Designing a minibinder against a HicB-like antitoxin

A tyrosine on a target loop lies in the middle of this site, touched by two helices of the starting binder. The target is a HicB-like antitoxin domain-containing protein from a toxin-antitoxin system of Pseudomonadota, and the binder is a helical miniprotein of 93 residues.

Target sequence: MKAFALAIYKDADNPTYGVVVPDVPGCYPCGDTIEAAIEDSKAAIKAHIEFMLENDLEVDLTTHSIEELRANADYADAIAWGIAEIDESNLSAKQTRFNVSWPEYLLAQVDRYAAENHDTRSGFLAKAALAEIERKTKAAI

Starting binder: SEIPMKFSQAYGKYFFAKRNFFEMSADEVRSTLKEAISLYLELVDMVAAAGDPEYMENLKLAIAQILYFIENDAMELFEDTSDLDRLAAVVNQ

Backbone model:
């Protein structure tokens, strides 16, 4: 588990809270409440680190305490501070490629349908698989 | 401050499209990503005017992240790539 400090911002004329994650450059979560912004930060930090790993960028998971970061004038305008805990052991780095053996006529039908509905082969197949999984899971409940 | 807040707006649109990609229609994904791209283009001008090289490096990372997502998962949704090319030029500077 890694604990990332969150600098939380709010401008009077903006309905949402903005977040700066000092230890994860380029990650700027948000939310309609402070609680939502903290929850969004957990997902966003995970996705940002996965992006860096997938692109062979160096990932530095060194974290600093809120006490250390609050002393930095760059964050003086933050209205609140929070923590996002990330389980770094569950980070998935890459999309997986795999091979399937299908009748040619079936693949042609899939490709035709996906193209007609402004979708990709991979996007359509992932949606179809997820929908079938959810249908089966809901039926078991 | 104006810059971190607009940053969160742009990143929020991108991340919403990424998280919900498989539940959204292609039109919804395209519209949401176009909003994020427009906000990032505004940020490029704002950060450049502020003259803050650390903020510019953070912006390049955030832009690289949305471009990576689009290239891998949503490129077919964009007939006009001019705004994407502008963002790519920023990252490569």
């Amino acid at each position: 588990m890694k604990a990332f400090a969150l600098a939380i911002y709010k401008d009077a004329d903006n309905p949402t809270y903005g977040v700066v994650v000092p230890d994860v450059p380029g990650c700027y979560p948000c939310g309609d409440t402070i609680e939502a912004a903290i929850e969004d930060s957990k997902a966003a930090i995970k996705a940002h680190i996965e992006f860096m790993l997938e692109n062979d960028l160096e990932v530095d998971l060194t974290t600093h305490s809120i006490e250390e970061l609050r002393a930095n004038a760059d964050y003086a305008d933050a209205i609140a501070w929070g923590i996002a805990e990330i389980d770094e052991s569950n980070l998935s780095a890459k999309q997986t490629r795999f091979n399937v053996s299908w009748p040619e006529y079936l693949l042609a039908q899939v490709d035709r349908y996906a193209a007609e509905n402004h979708d990709t082969r991979s996007g359509f197949l992932a949606k179809a698989a997820l929908a079938e999984i959810e249908r089966k899971t809901k039926a078991a409940i | 401050s104006e810059i971190p807040m607009k940053f969160s707006q742009a990143y929020g649109k991108y991340f919403f499209a990424k998280r919900n990609f498989f539940e959204m229609s292609a039109d919804e994904v395209r519209s949401t990503l176009k909003e994020a791209i427009s906000l990032y283009l505004e940020l490029v001008d704002m950060v450049a005017a502020a003259g803050d090289p650390e903020y510019m490096e953070n912006l390049k990372l955030a832009i690289a992240q949305i471009l990576y997502f689009i290239e891998n998962d949503a490129m077919e949704l964009f007939e006009d790539t001019s705004d994407l090319d502008r963002l790519a030029a920023v990252v490569n500077q």

Every complex here is a computed model, and every outcome is predicted from those models rather than measured.

That tyrosine is target Y28. Binder helix 1 runs past it, from target Y9 toward the target helix bearing D40, while binder helix 3 crosses target P25 and G26 to reach target H48 and F51. Each trial mutates the reference, meaning the best design so far, and is ranked against it. Residues belong to the binder unless marked as the target's.

1. Q: What do S1R and E2P do at the binder's N terminus?

A: The variant ranks worse. S1 and E2 only graze the target, whereas R1 forms a salt bridge with target D77 and a hydrogen bond to the backbone of target D74. P2 makes no lasting contact. Elsewhere, S8 loses its packing against target G18, and Y55 against target Y28, which may outweigh the new polar contacts. The starting design remains the reference.

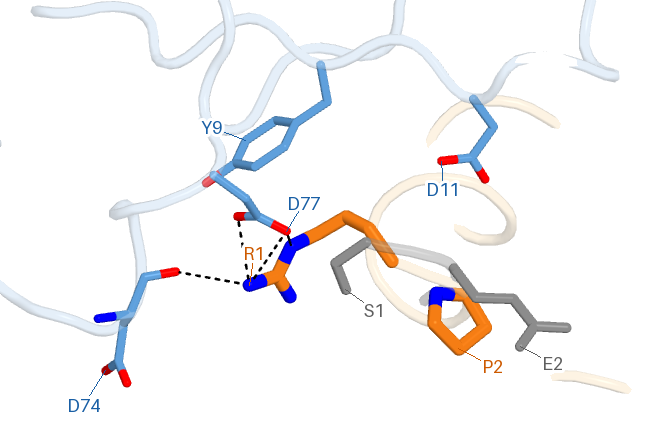
S1R and E2P near target Y9, D11, D74 and D77, with old side chains gray, new ones orange and target residues blue. The close-ups each come from a single predicted structure, whose polar contacts are dashed; only those that persist from model to model count as bonds in the text.

2. Q: How does A62Y, in helix 3, fare?

A: It ranks far worse. A62 rests against target G26, and with tyrosine there the binder has no reliably modelled placement. Glycine lets a neighboring helix come very close, so the likely problem is a lack of room for the ring.

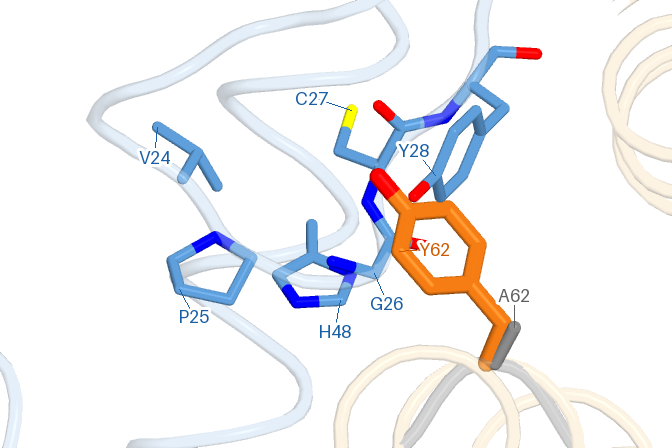
A62Y, overlaid on the reference pose, beside target V24 through Y28 and H48.

3. Q: What follows from Y11E in helix 1?

A: The design ranks far worse. Y11 lies against target C27 and Y28, while the glutamate variant yields no trustworthy complex. A charged carboxylate is probably a poor substitute for a broad ring covering this loop.

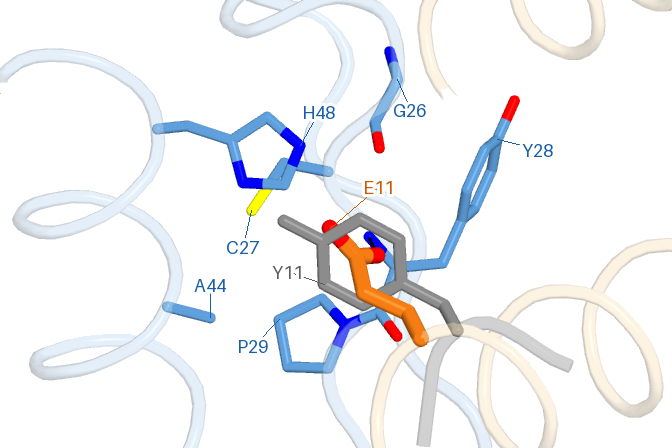
Y11E with target G26 through P29, A44 and H48.

4. Q: How do M5F and Q9Y, both in helix 1, change the ranking?

A: Together they rank far worse. M5 nestles among target Y9, K10, D11, N14 and G18, whereas Q9 just brushes target N14. The variant's position on the target is uncertain. A rigid ring may not fit where flexible methionine does, but the trial cannot separate the mutations.

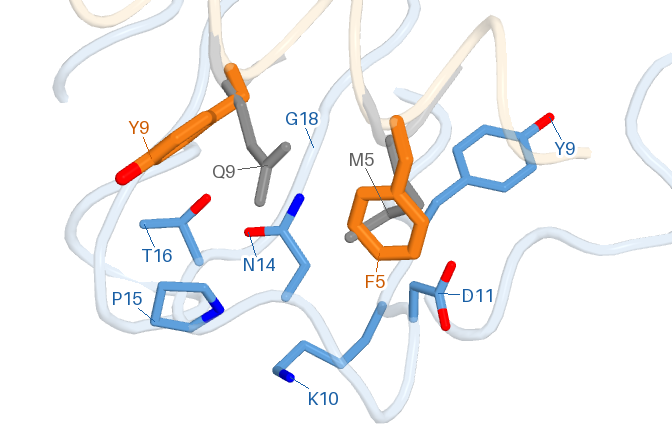
M5F and Q9Y among target Y9, K10, D11, N14 and G18.

5. Q: Where does Y55L, in helix 3, place the design?

A: It ranks better and becomes the reference. Y55 leans on target Y28, which L55 hardly reaches. Q65 gains a hydrogen bond to the backbone of target G26, and binder E54 no longer sits near the like charge of target D74, although N58 loses its hydrogen bond to target Y28. The smaller side chain may let helix 3 settle more favorably.

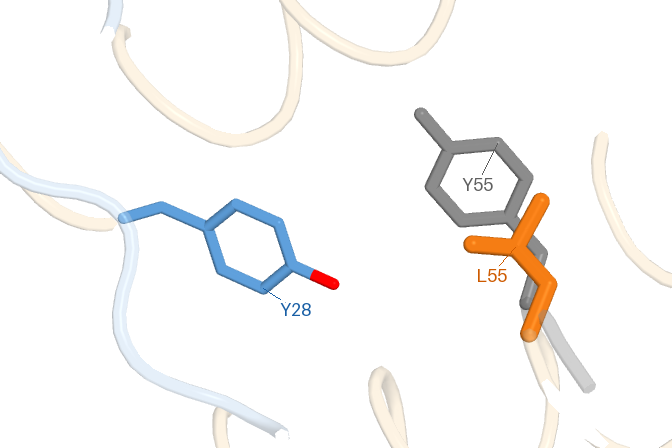
Y55L next to target Y28.

6. Q: What happens with F7H in helix 1 and Q65Y in helix 3?

A: This pair ranks far worse. In the reference, F7 touches target Y28, and Q65 lies against target H48 and F51 while hydrogen bonding to that histidine and the backbone of target G26. No dependable arrangement emerges for the variant. Added polarity at position 7, added bulk at 65, or both could be responsible.

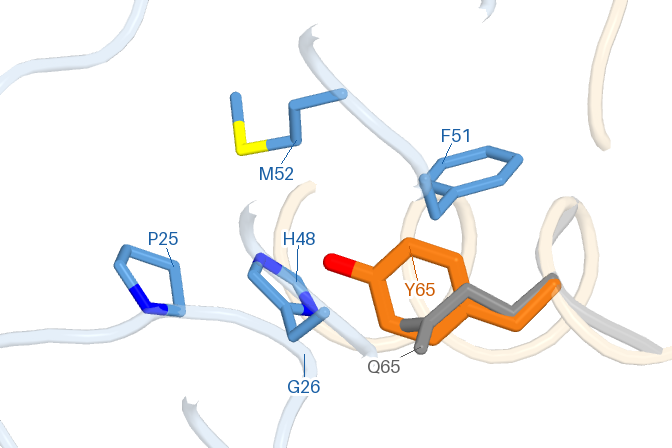
Q65Y, overlaid on the reference pose, with target P25, G26, H48, F51 and M52.

7. Q: What does F7Y do on its own?

A: It ranks far worse. The ring that meets target Y28 gains only a hydroxyl, yet the binder can no longer be placed with confidence. The hydroxyl may lack room, or be buried without a hydrogen-bonding partner.

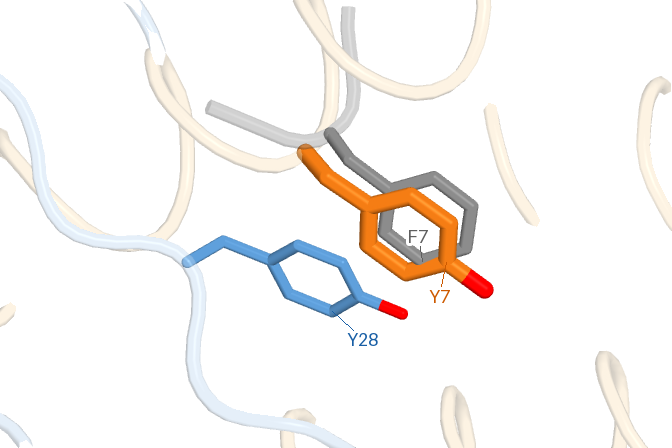
F7Y beside target Y28.

8. Q: What does F7M do on its own?

A: It ranks better, and joins Y55L in the reference. M7 contacts target Y28 just as F7 does, and binder E54 returns to the vicinity of target D74, so the contacts do not explain the gain. Plausibly, a flexible nonpolar chain adapts to the target ring better than the aromatic side chains tried here.

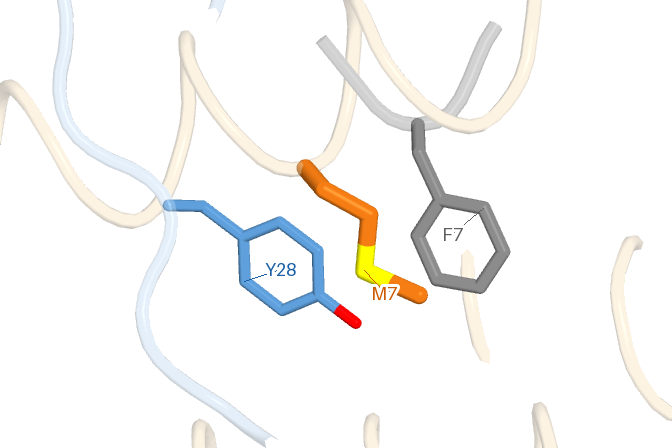
F7M beside target Y28.

9. Q: How does S8Y, in helix 1, compare with the reference?

A: The mutant ranks far worse. S8 hydrogen bonds to the backbone of target V19 and P29 and sits against target G18 and Y28. Y8 keeps the packing but neither bond. P4 and M5 also lose touch with target Y9, and S1 loses its hydrogen bond to target D11, suggesting that the ring displaces the start of the helix.

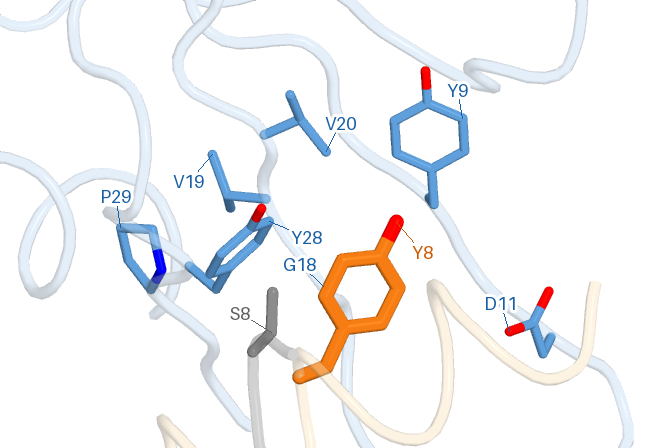
S8Y with target Y9, D11, G18, V19, Y28 and P29.

10. Q: What comes of pairing Y11L in helix 1 with Y68Q in helix 3?

A: The combination ranks far worse. Y11 covers target C27 and Y28, while Y68 lies along target F51, E54 and N55 and hydrogen bonds to that glutamate. With both rings gone, the modelled complex is unreliable. The result agrees with Y11E in suggesting a need for the ring at 11, but Y68Q may also contribute.

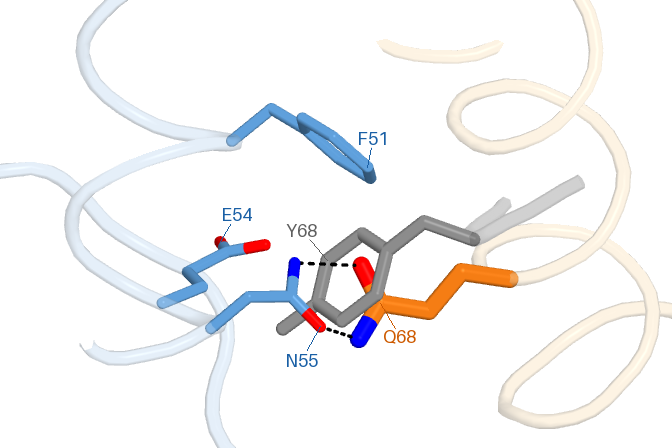
Y68Q near target F51, E54 and N55.

11. Q: What comes of pairing F22E in helix 1 with Q65E in helix 3?

A: The design ranks better, and both mutations enter the reference. F22 touches target S122, G123 and A126, with a backbone hydrogen bond to target K127, whereas E22 has no regular partner. E65 gives up the bond to target G26 but keeps the one to target H48 and the packing against target H48 and F51. A64 now meets target F51 too. A carboxylate may suit the histidine better than an amide does, though neither mutation can be credited alone.

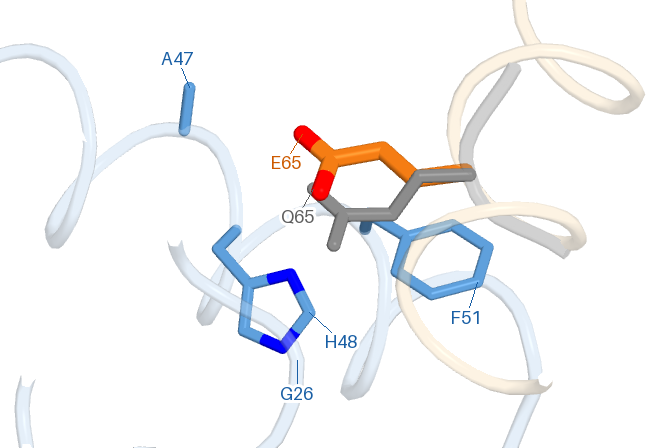
Q65E with target G26, A47, H48 and F51.

12. Q: What is the effect of E2Y at the start of helix 1?

A: The ranking is about the same, so the reference stands. E2 skims target D11, while Y2 lies against target Y9, D11 and D77 and hydrogen bonds to the last. Extra contacts at this edge may only repay the cost of ordering the side chain and shedding water.

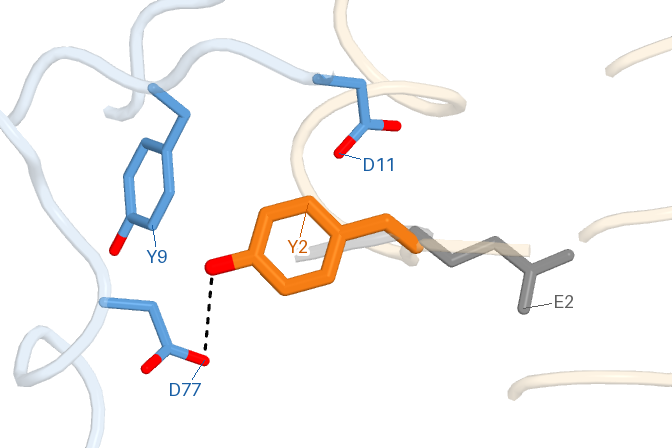
E2Y near target Y9, D11 and D77.

13. Q: How do F16E in helix 1 and K34E in helix 2 fare?

A: They rank roughly level with the reference and are not kept. Neither position engages the target consistently, before or after, which probably explains why such marked chemical changes are tolerated.

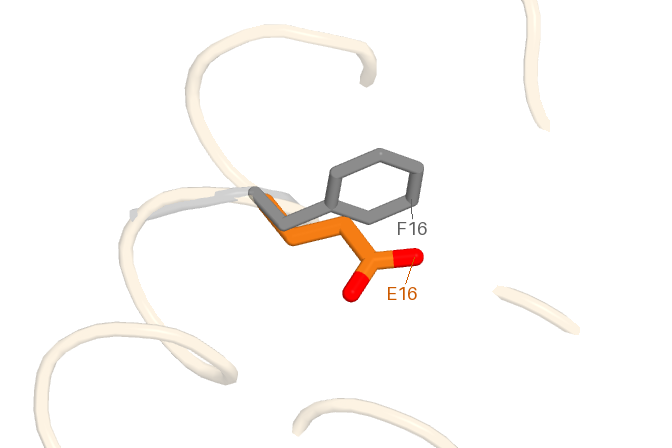
F16E, with the reference binder overlaid on the variant's pose and no target residue near enough to draw.

14. Q: Where do F15W in helix 1 and A62H in helix 3 leave the design?

A: It ranks far worse. F15 covers target A43, A44 and A47, and A62 fits against target G26 and Y28. The variant finds no convincing binding mode. Crowding at 62 would match A62Y, so whether tryptophan alone is tolerated at 15 remains open.

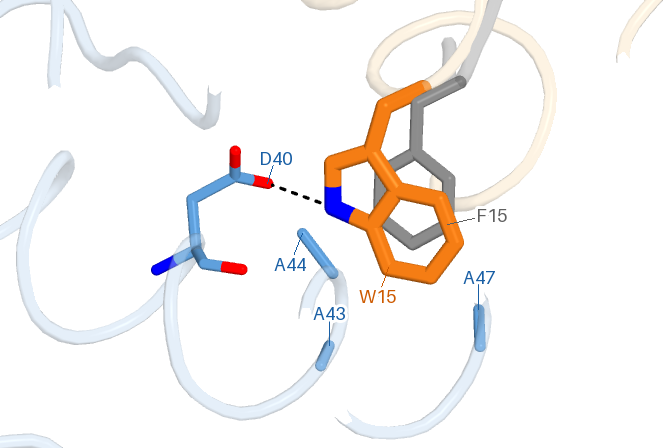
F15W with target D40, A43, A44 and A47.

15. Q: What results from S8W?

A: Tryptophan ranks worse. W8 contacts target Y9, G18, V19 and Y28 and retains a hydrogen bond to the backbone of target V19, but lacks serine's bond to target P29. P4 and M5 lose target Y9, and M5 also loses target K10, although Y68 gains packing against target E54. As with S8Y, bulk seems to disturb neighboring contacts.

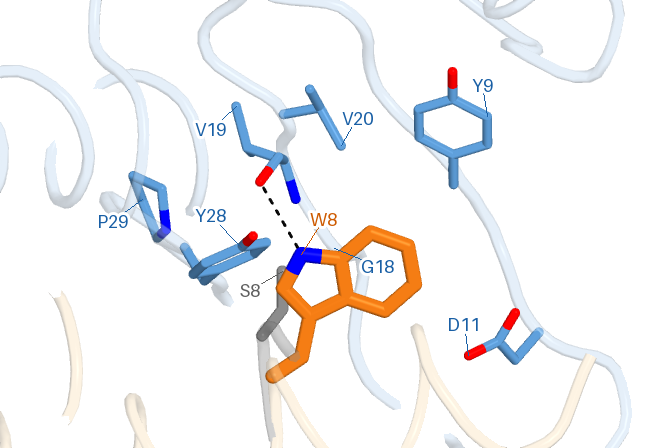
S8W among target Y9, G18, V19, Y28 and P29.

16. Q: How does helix 1 take S8V together with R19D?

A: The double mutant ranks worse. Of serine's contacts, V8 keeps only target G18, having no hydroxyl to offer the backbone. D19 loses arginine's salt bridge to target D40 and finds no replacement. P4 also parts from target Y9, and M5 from target K10 and N14. Either mutation could account for the decline.

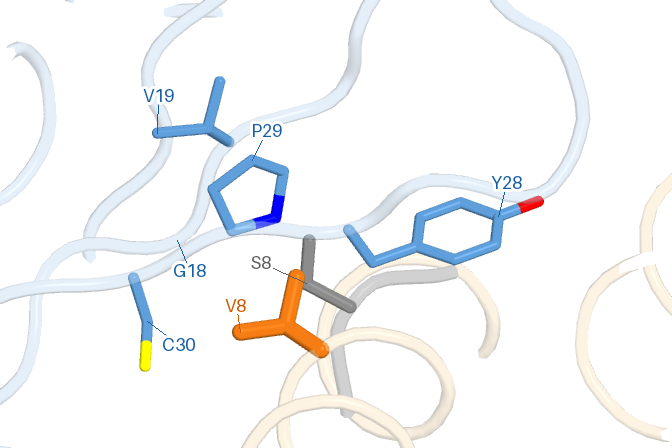
S8V with target G18, V19, Y28, P29 and C30.

17. Q: What does R19K do?

A: It ranks about the same and is not carried forward. K19 forms a salt bridge with target D40 as R19 does, and F15 gains contact with that aspartate. Positive charge may matter more here than which side chain supplies it.

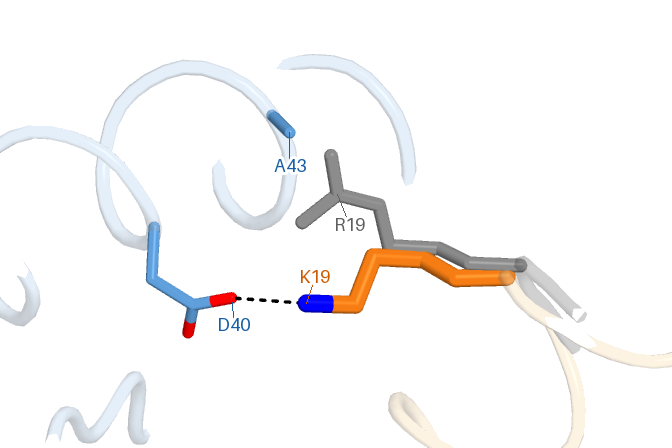
R19K near target D40 and A43.

The best design overall is the reference set in trial 11, carrying F7M, F22E, Y55L and Q65E. It ranks far better than the start, and its interface is predicted with confidence.

Final binder: SEIPMKMSQAYGKYFFAKRNFEEMSADEVRSTLKEAISLYLELVDMVAAAGDPELMENLKLAIAEILYFIENDAMELFEDTSDLDRLAAVVNQ

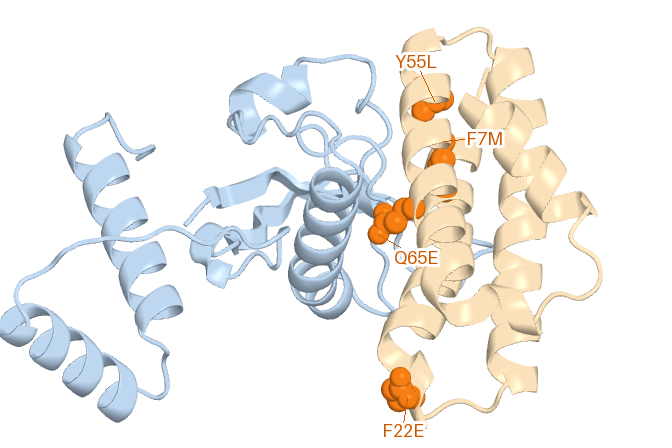
The whole final complex, with the target pale blue, the binder pale orange and side chains that differ from the start as orange spheres.

The predictions favor a binder that fits closely around the target loop from P25 to P29. On helix 1, that means flexible, nonpolar methionine at 7 against target Y28, a small serine at 8 bonding to the target backbone, and tyrosine at 11 over target C27 and Y28. To either side, M5 sits by target Y9, F15 covers the target's alanine patch, and arginine or lysine at 19 pairs with target D40, although the evidence that these are needed comes only from paired mutations.

On helix 3, the favored design has leucine rather than tyrosine at 55, alanine at 62 against target G26, glutamate at 65 bonding to target H48, and tyrosine at 68 against target F51, with the last two never tested alone. The predictions argue against large side chains at 8 and 62, polar rings at 7, and replacing the ring at 11. Added contacts at the N terminus bring no predicted advantage, so the fit around the central loop comes first.